# Refining a Minibinder Against a Sulfur Carrier Protein, One Substitution at a Time

The target is the molybdopterin synthase sulfur carrier subunit from Actinomycetota, and the binder is a 71-residue minibinder.

Target sequence: MATLRLFASAREAAGCGSDTFPEKSVGALLDAAIGRYGTPFAEVLPTCRVWLNGEEADRETALQDSDEVAVLPPVSGGL

Starting binder sequence, the first template: SYYDGLTRTFRFKGIRYKAFLLNRRLRGKYVYYVVNEETNEAYWVLSDLPLKEIDKLNLDKVEYISDSELQ

Modelled complex:
């Protein structure tokens, strides 16, 4: 199972800082997360950068059991 | 400090923060996504410190970068 890491407003919307998913692609994992957490998370996710093992990732990118997907909301310093 | 994959929690001036390490360098430094866990404010931070030493991070002295500098 891959691990999902959630920060800032994404963590707040999901109600957890980490979770695990059996899905085998980034896009499938994010779609499953929307189903699990509901509308608040679905609304935050489009504003976020999505990273796989510390690198930006496409939805088609395959996942392995040790993989870490991070959802990073925009930084606050964007005055 | 708590360690979990590419993340670690730490304290600075009594406030709890969480750092997430990117798998890249910028100007020879590590790149971190750092969140103030009391306010949910987030920042891109450059540091010479590896994740295992992130509890030594001085948030008053580190270089902050914008989204555009990251790419």
């Amino acid at each position: 199972m891959a691990t999902l890491r959630l920060f800032a407003s994404a963590r707040e919307a999901a109600g957890c800082g980490s979770d695990t998913f059996p899905e085998k692609s980034v896009g499938a994992l994010l779609d499953a997360a929307i189903g699990r957490y509901g509308t608040p998370f679905a609304e935050v996710l489009p504003t976020c950068r999505v990273w796989l093992n510390g690198e930006e990732a496409d939805r088609e990118t395959a996942l392995q059991d040790s993989d870490e997907v991070a959802v990073l909301p925009p930084v606050s310093g964007g005055l | 400090s708590y360690y979990d994959g590419l993340t670690r929690t730490f304290r600075f001036k009594g406030i709890r923060y969480k750092a997430f390490l990117l798998n890249r360098r910028l100007r020879g430094k590590y790149v971190y996504y750092v969140v103030n866990e009391e306010t949910n404010e987030a920042y891109w931070v450059l540091s010479d410190l590896p994740l295992k030493e992130i509890d030594k991070l001085n948030l008053d002295k580190v270089e902050y970068i914008s989204d555009s500098e990251l790419q």

Every structure and every outcome described here is computed by a structure prediction model; no assay has measured any of this binding.

## Glu37Lys

Glu37 sits in a binder loop near the target's Arg11, but in the starting template it makes only marginal contact with that residue. The substitution replaces its negative charge with a positive one.

The mutant scores below the template, which stays as it is. Lys37 now places a positive charge close to Arg11, also positive, and repulsion between them is a likely reason for the drop. Elsewhere, the binder's Val35 loses its contact with the target's Phe7. Asp67 of the binder gains contact with Pro74, and its side chain hydrogen-bonds to the backbone of Val75, but these gains do not rescue the mutant.

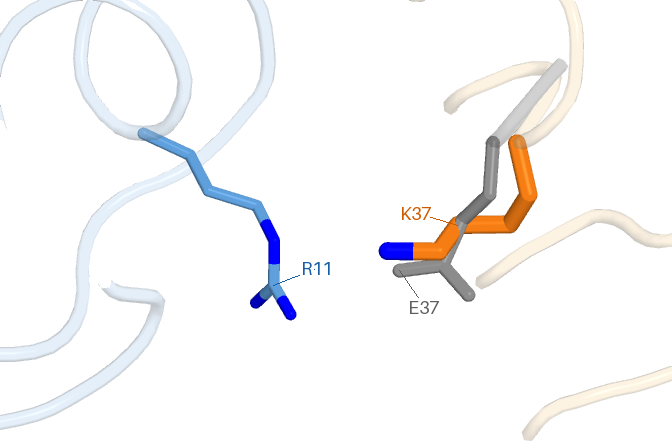
Close-up of Glu37Lys, with the old side chain in gray, the new one in orange and the target's Arg11 in blue. Throughout, dashed lines are the polar contacts of just the one model drawn; the text goes by what most predictions agree on, which may be fewer bonds.

## Asp67Pro

Asp67 lies in the loop near the binder's C-terminus, where it forms a salt bridge with the target's Arg49. Proline has neither a charge nor a polar side chain.

This mutant underperforms the template in silico, so Asp67 is kept. Pro67 rests against the target's Val75 and Leu79 instead, exchanging an ionic contact for nonpolar ones. The likely cost is the lost partner for Arg49, a charged residue that nonpolar proline cannot pair with.

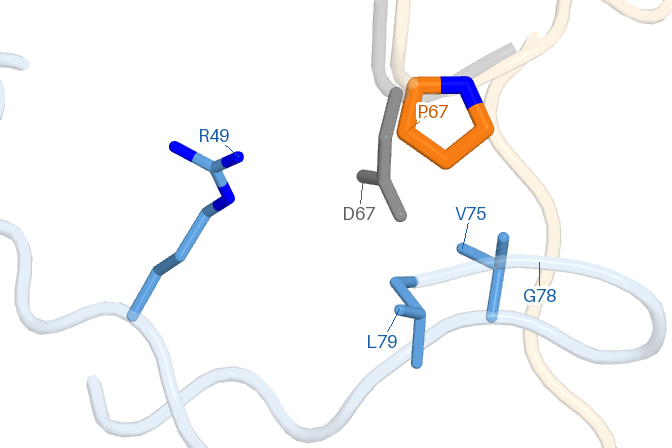
Close-up of Asp67Pro, showing the target's Arg49, Val75, Gly78 and Leu79.

## Leu70Gln

Leu70 belongs to the same C-terminal loop and lies against the target's Trp51. Glutamine is similar in length but carries a polar amide.

The substitution is expected to enhance affinity, and the mutant becomes the new template. Gln70 keeps the contact with Trp51 and adds a hydrogen bond to the target's Arg49. There are losses too: the binder's Trp44 no longer touches Leu72, and the salt bridge between Asp67 and Arg49 is absent from this model. A plausible reading is that a polar side chain suits a spot shared by an aromatic ring and a charged arginine.

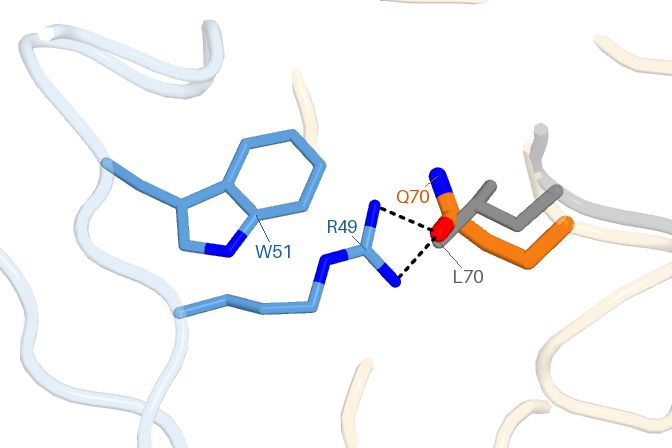
Close-up of Leu70Gln, showing the target's Arg49 and Trp51.

## Glu37Lys on the Gln70 template

The same loop substitution is now made in a different context. With Gln70 in place, Glu37 is modelled in a full salt bridge with the target's Arg11, where before it made only slight contact.

The mutant falls far below the template, and Glu37 stays. Lys37 has no lasting contact with the target. Several other binder contacts vanish as well: Asp4 with Arg5, Leu6 with Glu68, and Thr7 with Phe7. The one gain is Asp67 against Pro74. Losing an attractive charge pair probably contributes, though the wider loosening means that it may not account for the whole drop.

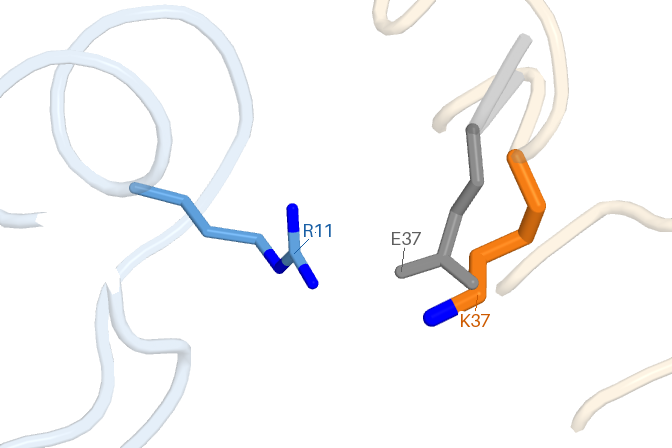
Close-up of Glu37Lys on the Gln70 template, showing the target's Arg11.

## Lys18Asp

Lys18 is on the binder's third strand, where it contacts the target's Phe7. The target's Arg11 is also in this neighborhood. The substitution reverses the side chain's charge and shortens it.

The new mutant outperforms the template in silico and replaces it. Asp18 retains the contact with Phe7 and forms a salt bridge with Arg11, while the binder's Leu6 loses its contact with Glu68. The improvement is probably electrostatic, since a negative side chain complements Arg11 where a positive one could not.

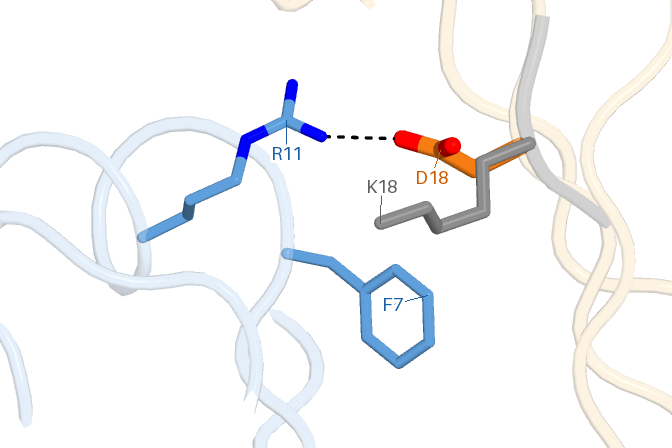
Close-up of Lys18Asp, showing the target's Phe7 and Arg11.

## Phe20Ile

Phe20, also on the third strand, touches five target residues: Phe7, Trp51, Gly54, Ala70 and Leu72. Isoleucine is still nonpolar, but it is smaller and has no aromatic ring.

Predicted affinity drops sharply, and the template keeps its phenylalanine. Of the five contacts, Ile20 holds only the one with Phe7. The smaller side chain likely cannot cover the surface that the aromatic ring reached.

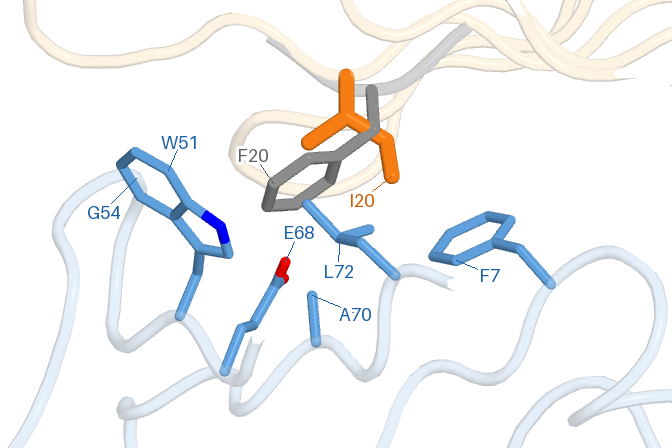
Close-up of Phe20Ile, showing the target's Phe7, Trp51, Gly54, Glu68, Ala70 and Leu72.

## Leu22Met

Leu22 sits in the loop that follows the third strand and lies against the target's Trp51. Methionine is also nonpolar, but longer and unbranched.

The mutant scores far below the template, so Leu22 remains. Met22 still contacts Trp51, so the residue's own listed contact does not explain the result. The visible change is next door, where the binder's Phe20 loses its contacts with Trp51 and Gly54. One possibility is that methionine's different shape disturbs this neighboring ring.

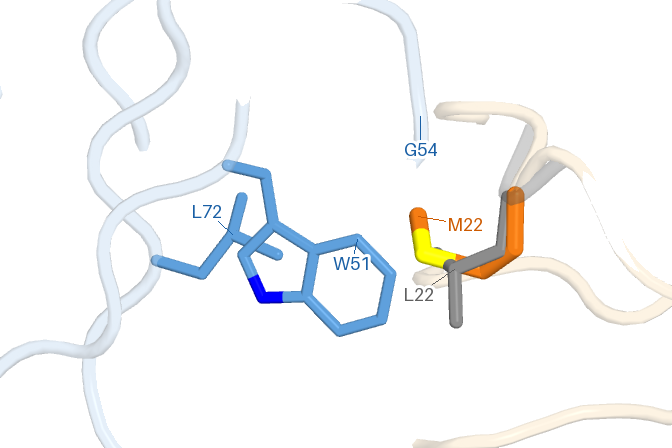
Close-up of Leu22Met, showing the target's Trp51, Gly54 and Leu72.

## Tyr43Phe

Tyr43 is on the fifth strand, at the margin of the interface, with only slight contact to the target's Val75 and Ser76. The substitution removes the hydroxyl group and leaves the ring.

Mutant and template score about the same, and the template is unchanged. Phe43 has the same slight contacts as its predecessor. The hydroxyl made no listed bond to the target, which fits the absence of any clear effect.

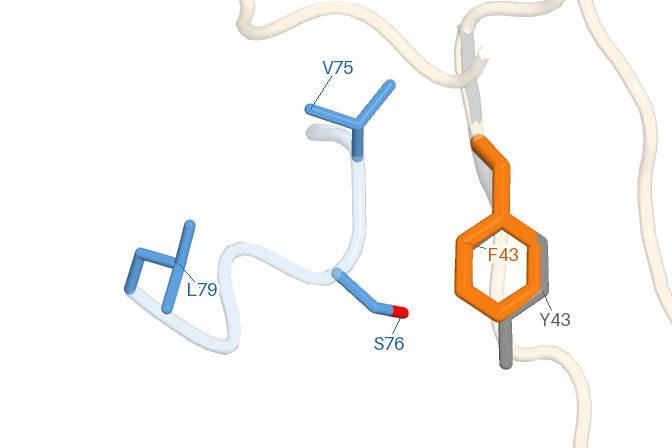
Close-up of Tyr43Phe, showing the target's Val75, Ser76 and Leu79.

## Gln70Tyr

Gln70, now part of the template, hydrogen-bonds to the target's Arg49 and lies against Trp51. Tyrosine offers a larger aromatic surface along with a hydroxyl group.

This substitution is expected to reduce affinity severely, and Gln70 is retained. Tyr70 touches both Arg49 and Trp51, but the hydrogen bond to Arg49 is gone. Farther away, the binder's Asp4 loses its salt bridge with Arg5, and Phe20 loses its contact with Gly54. The bulkier ring may be a poor fit here, although the scattered losses make it hard to assign the drop to one cause.

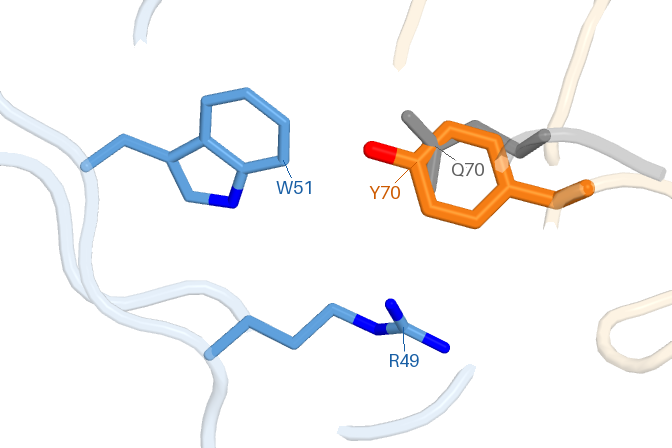
Close-up of Gln70Tyr, showing the target's Arg49 and Trp51.

## Gln71Asn

Gln71 is the binder's last residue, and it only grazes the target's Arg49. Asparagine has the same amide group on a shorter side chain.

The outcome is level with the template, which is kept. Asn71 does form a hydrogen bond to Arg49, yet the added bond brings no predicted benefit. Since Asp67 and Gln70 of the binder already engage this arginine in the template, another polar partner may be redundant.

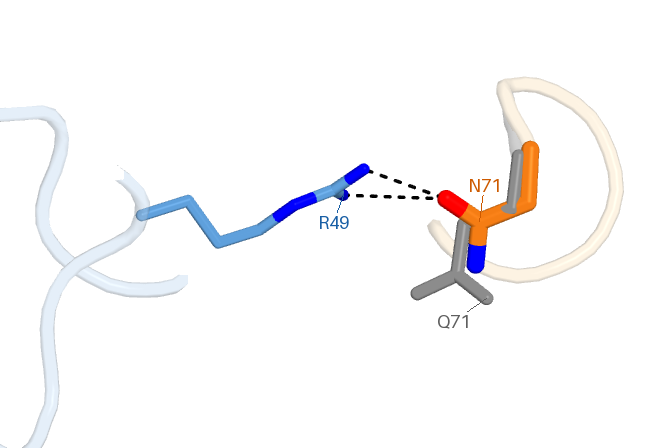
Close-up of Gln71Asn, showing the target's Arg49.

## Phe20Tyr

Position 20 comes up again. In the template, Phe20 covers the target's Phe7, Trp51, Gly54, Ala70 and Leu72. Tyrosine keeps the aromatic ring and adds a hydroxyl group.

The mutant scores above the template and takes its place. Tyr20 preserves all five contacts, and its side chain gains a hydrogen bond to the backbone of the target's Gly54. The likely advantage is that this polar contact comes without giving up the aromatic coverage.

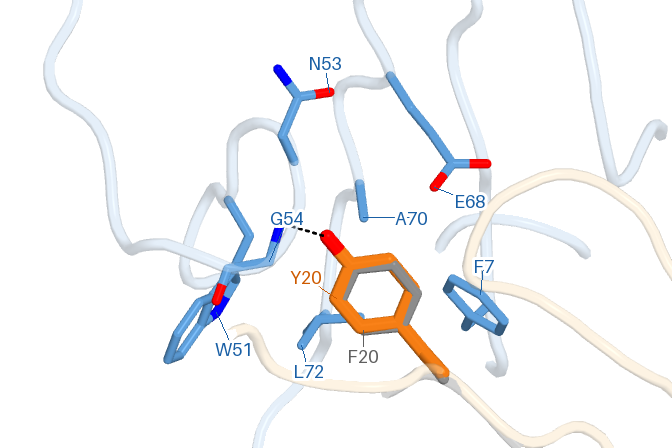
Close-up of Phe20Tyr, showing the target's Phe7, Trp51, Asn53, Gly54, Glu68, Ala70 and Leu72.

## Glu41Lys

Glu41, on the fifth strand, rests against the target's Ser76. The substitution turns a negative side chain into a positive one.

No meaningful difference from the template is predicted, so Glu41 stays. Lys41 keeps the contact with Ser76. Serine is uncharged, which may be why the sign of the charge matters little at this position.

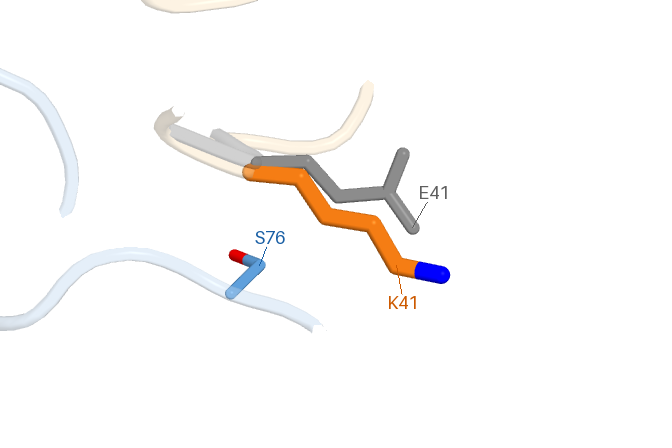
Close-up of Glu41Lys, showing the target's Ser76.

## Gly5Glu

Gly5 lies in the loop between the binder's first two strands and makes only slight contact with the target's Glu68. The substitution gives it a long, negatively charged side chain.

The mutant underperforms, and the template keeps Gly5. Glu5 settles into no lasting contact with the target. Placing a negative charge near Glu68, itself negative, is a plausible source of the penalty.

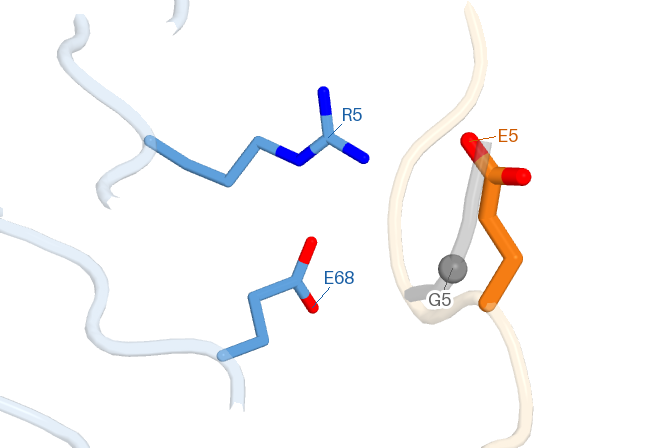
Close-up of Gly5Glu, showing the target's Arg5 and Glu68.

## Leu6Val

Leu6, in the same loop, touches the target's Asn53 and Glu68, while its backbone hydrogen-bonds to Glu68. Valine is also nonpolar, but shorter.

The substitution is expected to reduce affinity, and the template does not change. Val6 keeps the backbone hydrogen bond but loses the side-chain contacts with Asn53 and Glu68. Elsewhere in the binder, Thr7 gains contact with Arg5 and Gln70 loses contact with Trp51. The shorter side chain probably reaches too little of the target's surface.

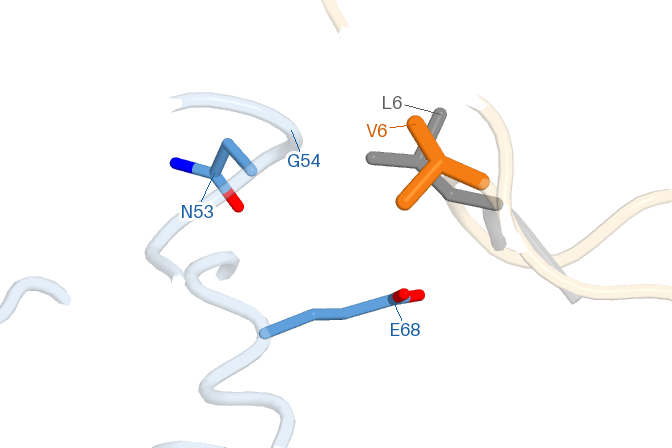
Close-up of Leu6Val, showing the target's Asn53, Gly54 and Glu68.

## Asn40His

Asn40 is on the fifth strand, where it touches the target's Ala8 and hydrogen-bonds to Glu12. Histidine is larger and has an aromatic ring, but can also be polar.

Template and mutant are nearly indistinguishable in silico, and Asn40 is kept. His40 contacts both Ala8 and Glu12, though without the listed hydrogen bond. The broader contact may make up for the missing bond.

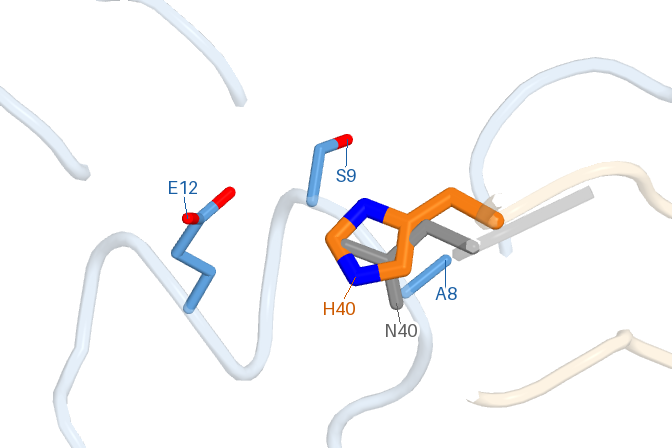
Close-up of Asn40His, showing the target's Ala8, Ser9 and Glu12.

## Asp67Asn

Asp67 is modelled in a salt bridge with the target's Arg49 in the current template. Asparagine is nearly the same size and still polar, but it has no charge.

The two designs score about the same, and the template retains Asp67. Asn67 replaces the salt bridge with a hydrogen bond to Arg49. Keeping a polar link to the arginine seems to be enough here, whether or not it is charged.

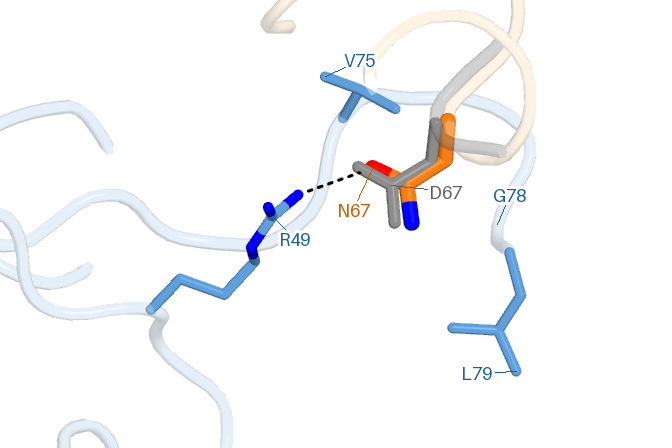
Close-up of Asp67Asn, showing the target's Arg49, Val75, Gly78 and Leu79.

## Leu22Lys

Leu22 still lies against the target's Trp51. Lysine is longer and ends in a positive charge.

The mutant scores below the template, and Leu22 stays. Lys22 maintains contact with Trp51, but the binder's Gln70 loses both its hydrogen bond to Arg49 and its contact with Trp51. A charged side chain may suit this aromatic surface less well than leucine, with some of the cost appearing at Gln70.

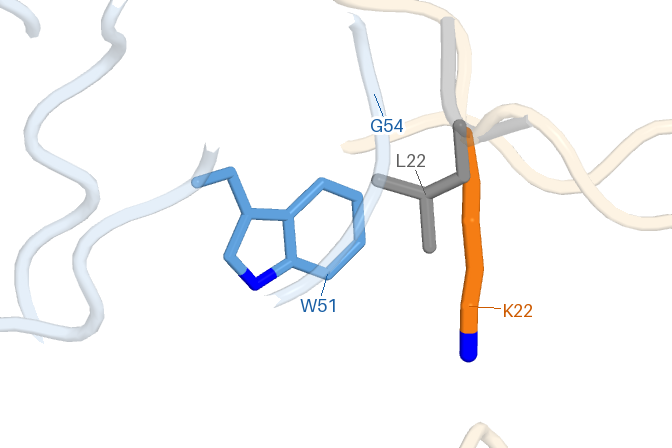
Close-up of Leu22Lys, showing the target's Trp51 and Gly54.

## Leu22Asp

The same leucine, with the same contact to the target's Trp51, is now replaced by aspartate, which is shorter and negatively charged.

Predicted affinity falls far below that of the template, which is left unchanged. Asp22 still touches Trp51, but the surroundings rearrange. Binder residues Glu37 and Asp67 lose their salt bridges with Arg11 and Arg49, and Gln70 loses Trp51. In return, Asn40 hydrogen-bonds to Arg11, while Asp67 bonds to Arg49 through its backbone and to the backbone of Val75 through its side chain. Swapping a nonpolar side chain for a charged one probably destabilizes this part of the interface, and the new bonds do not compensate.

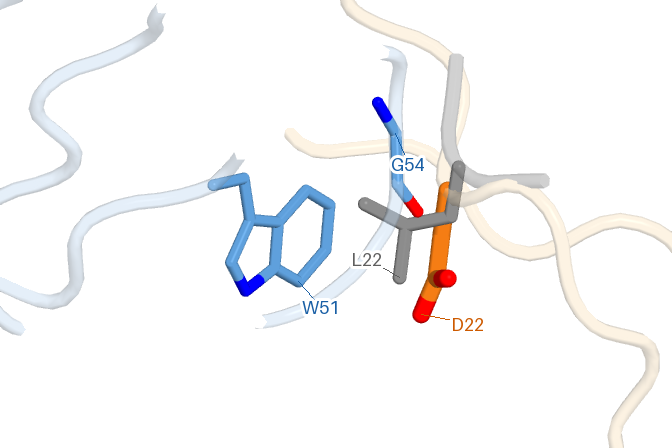
Close-up of Leu22Asp, showing the target's Trp51 and Gly54.

## The final design

The best design overall is the template that carries Leu70Gln, Lys18Asp and Phe20Tyr together. It scores far above the starting design, and its interface is predicted with confidence.

Final binder sequence: SYYDGLTRTFRFKGIRYDAYLLNRRLRGKYVYYVVNEETNEAYWVLSDLPLKEIDKLNLDKVEYISDSEQQ

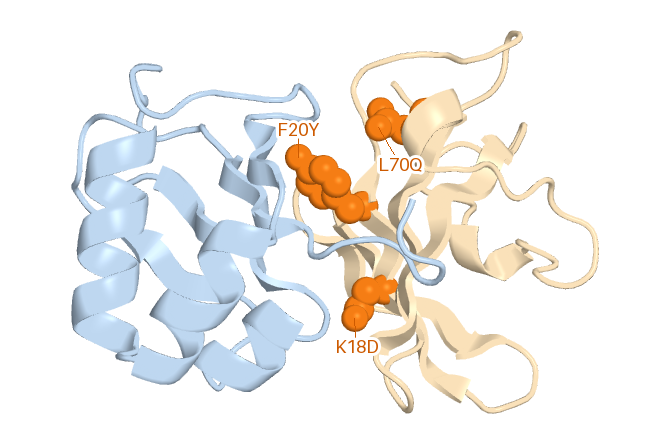
The whole final complex, with the target in pale blue, the binder in pale orange and the side chains that differ from the start shown as orange spheres.

## What this target wants from a binder

The predictions favor negative charge facing the target's Arg11. Asp18 and Glu37 both supply it in the final design. Lysine at position 37 scores lower on both templates tested, so positive charge is best avoided there. This is a local rule, because Glu41Lys, beside Ser76, changes nothing noticeable.

At position 20, they favor a large aromatic side chain that spans Phe7, Trp51, Gly54, Ala70 and Leu72. Tyrosine does better than phenylalanine, apparently by adding a polar contact with Gly54, while the smaller isoleucine gives up most of the coverage.

Position 22 calls for leucine against Trp51. Methionine, lysine and aspartate all score lower even though each still touches that tryptophan. Being nonpolar is therefore not sufficient, and keeping contact with Trp51 does not guarantee a good result. The precise reason remains uncertain, since neighboring contacts shift in every case.

Around Arg49, polar side chains do well. Glutamine is the best of the three residues seen at position 70, ahead of leucine and tyrosine. Position 67 accepts aspartate or asparagine, but not proline. More polar contact is not always better, as Gln71Asn shows by adding a bond without a predicted gain.

In the loop near Glu68, the predictions favor leucine at position 6, where valine is too short to keep the side-chain contacts, and glycine at position 5 over a negatively charged glutamate.

Positions 40, 41 and 43 tolerate the single changes tried there, which makes them reasonable places to adjust other properties. Asp4, Asn23, Tyr33, Val35, Ala42 and Trp44 also contact the target in the final model, but none of them was varied, so how much each contributes remains an open question.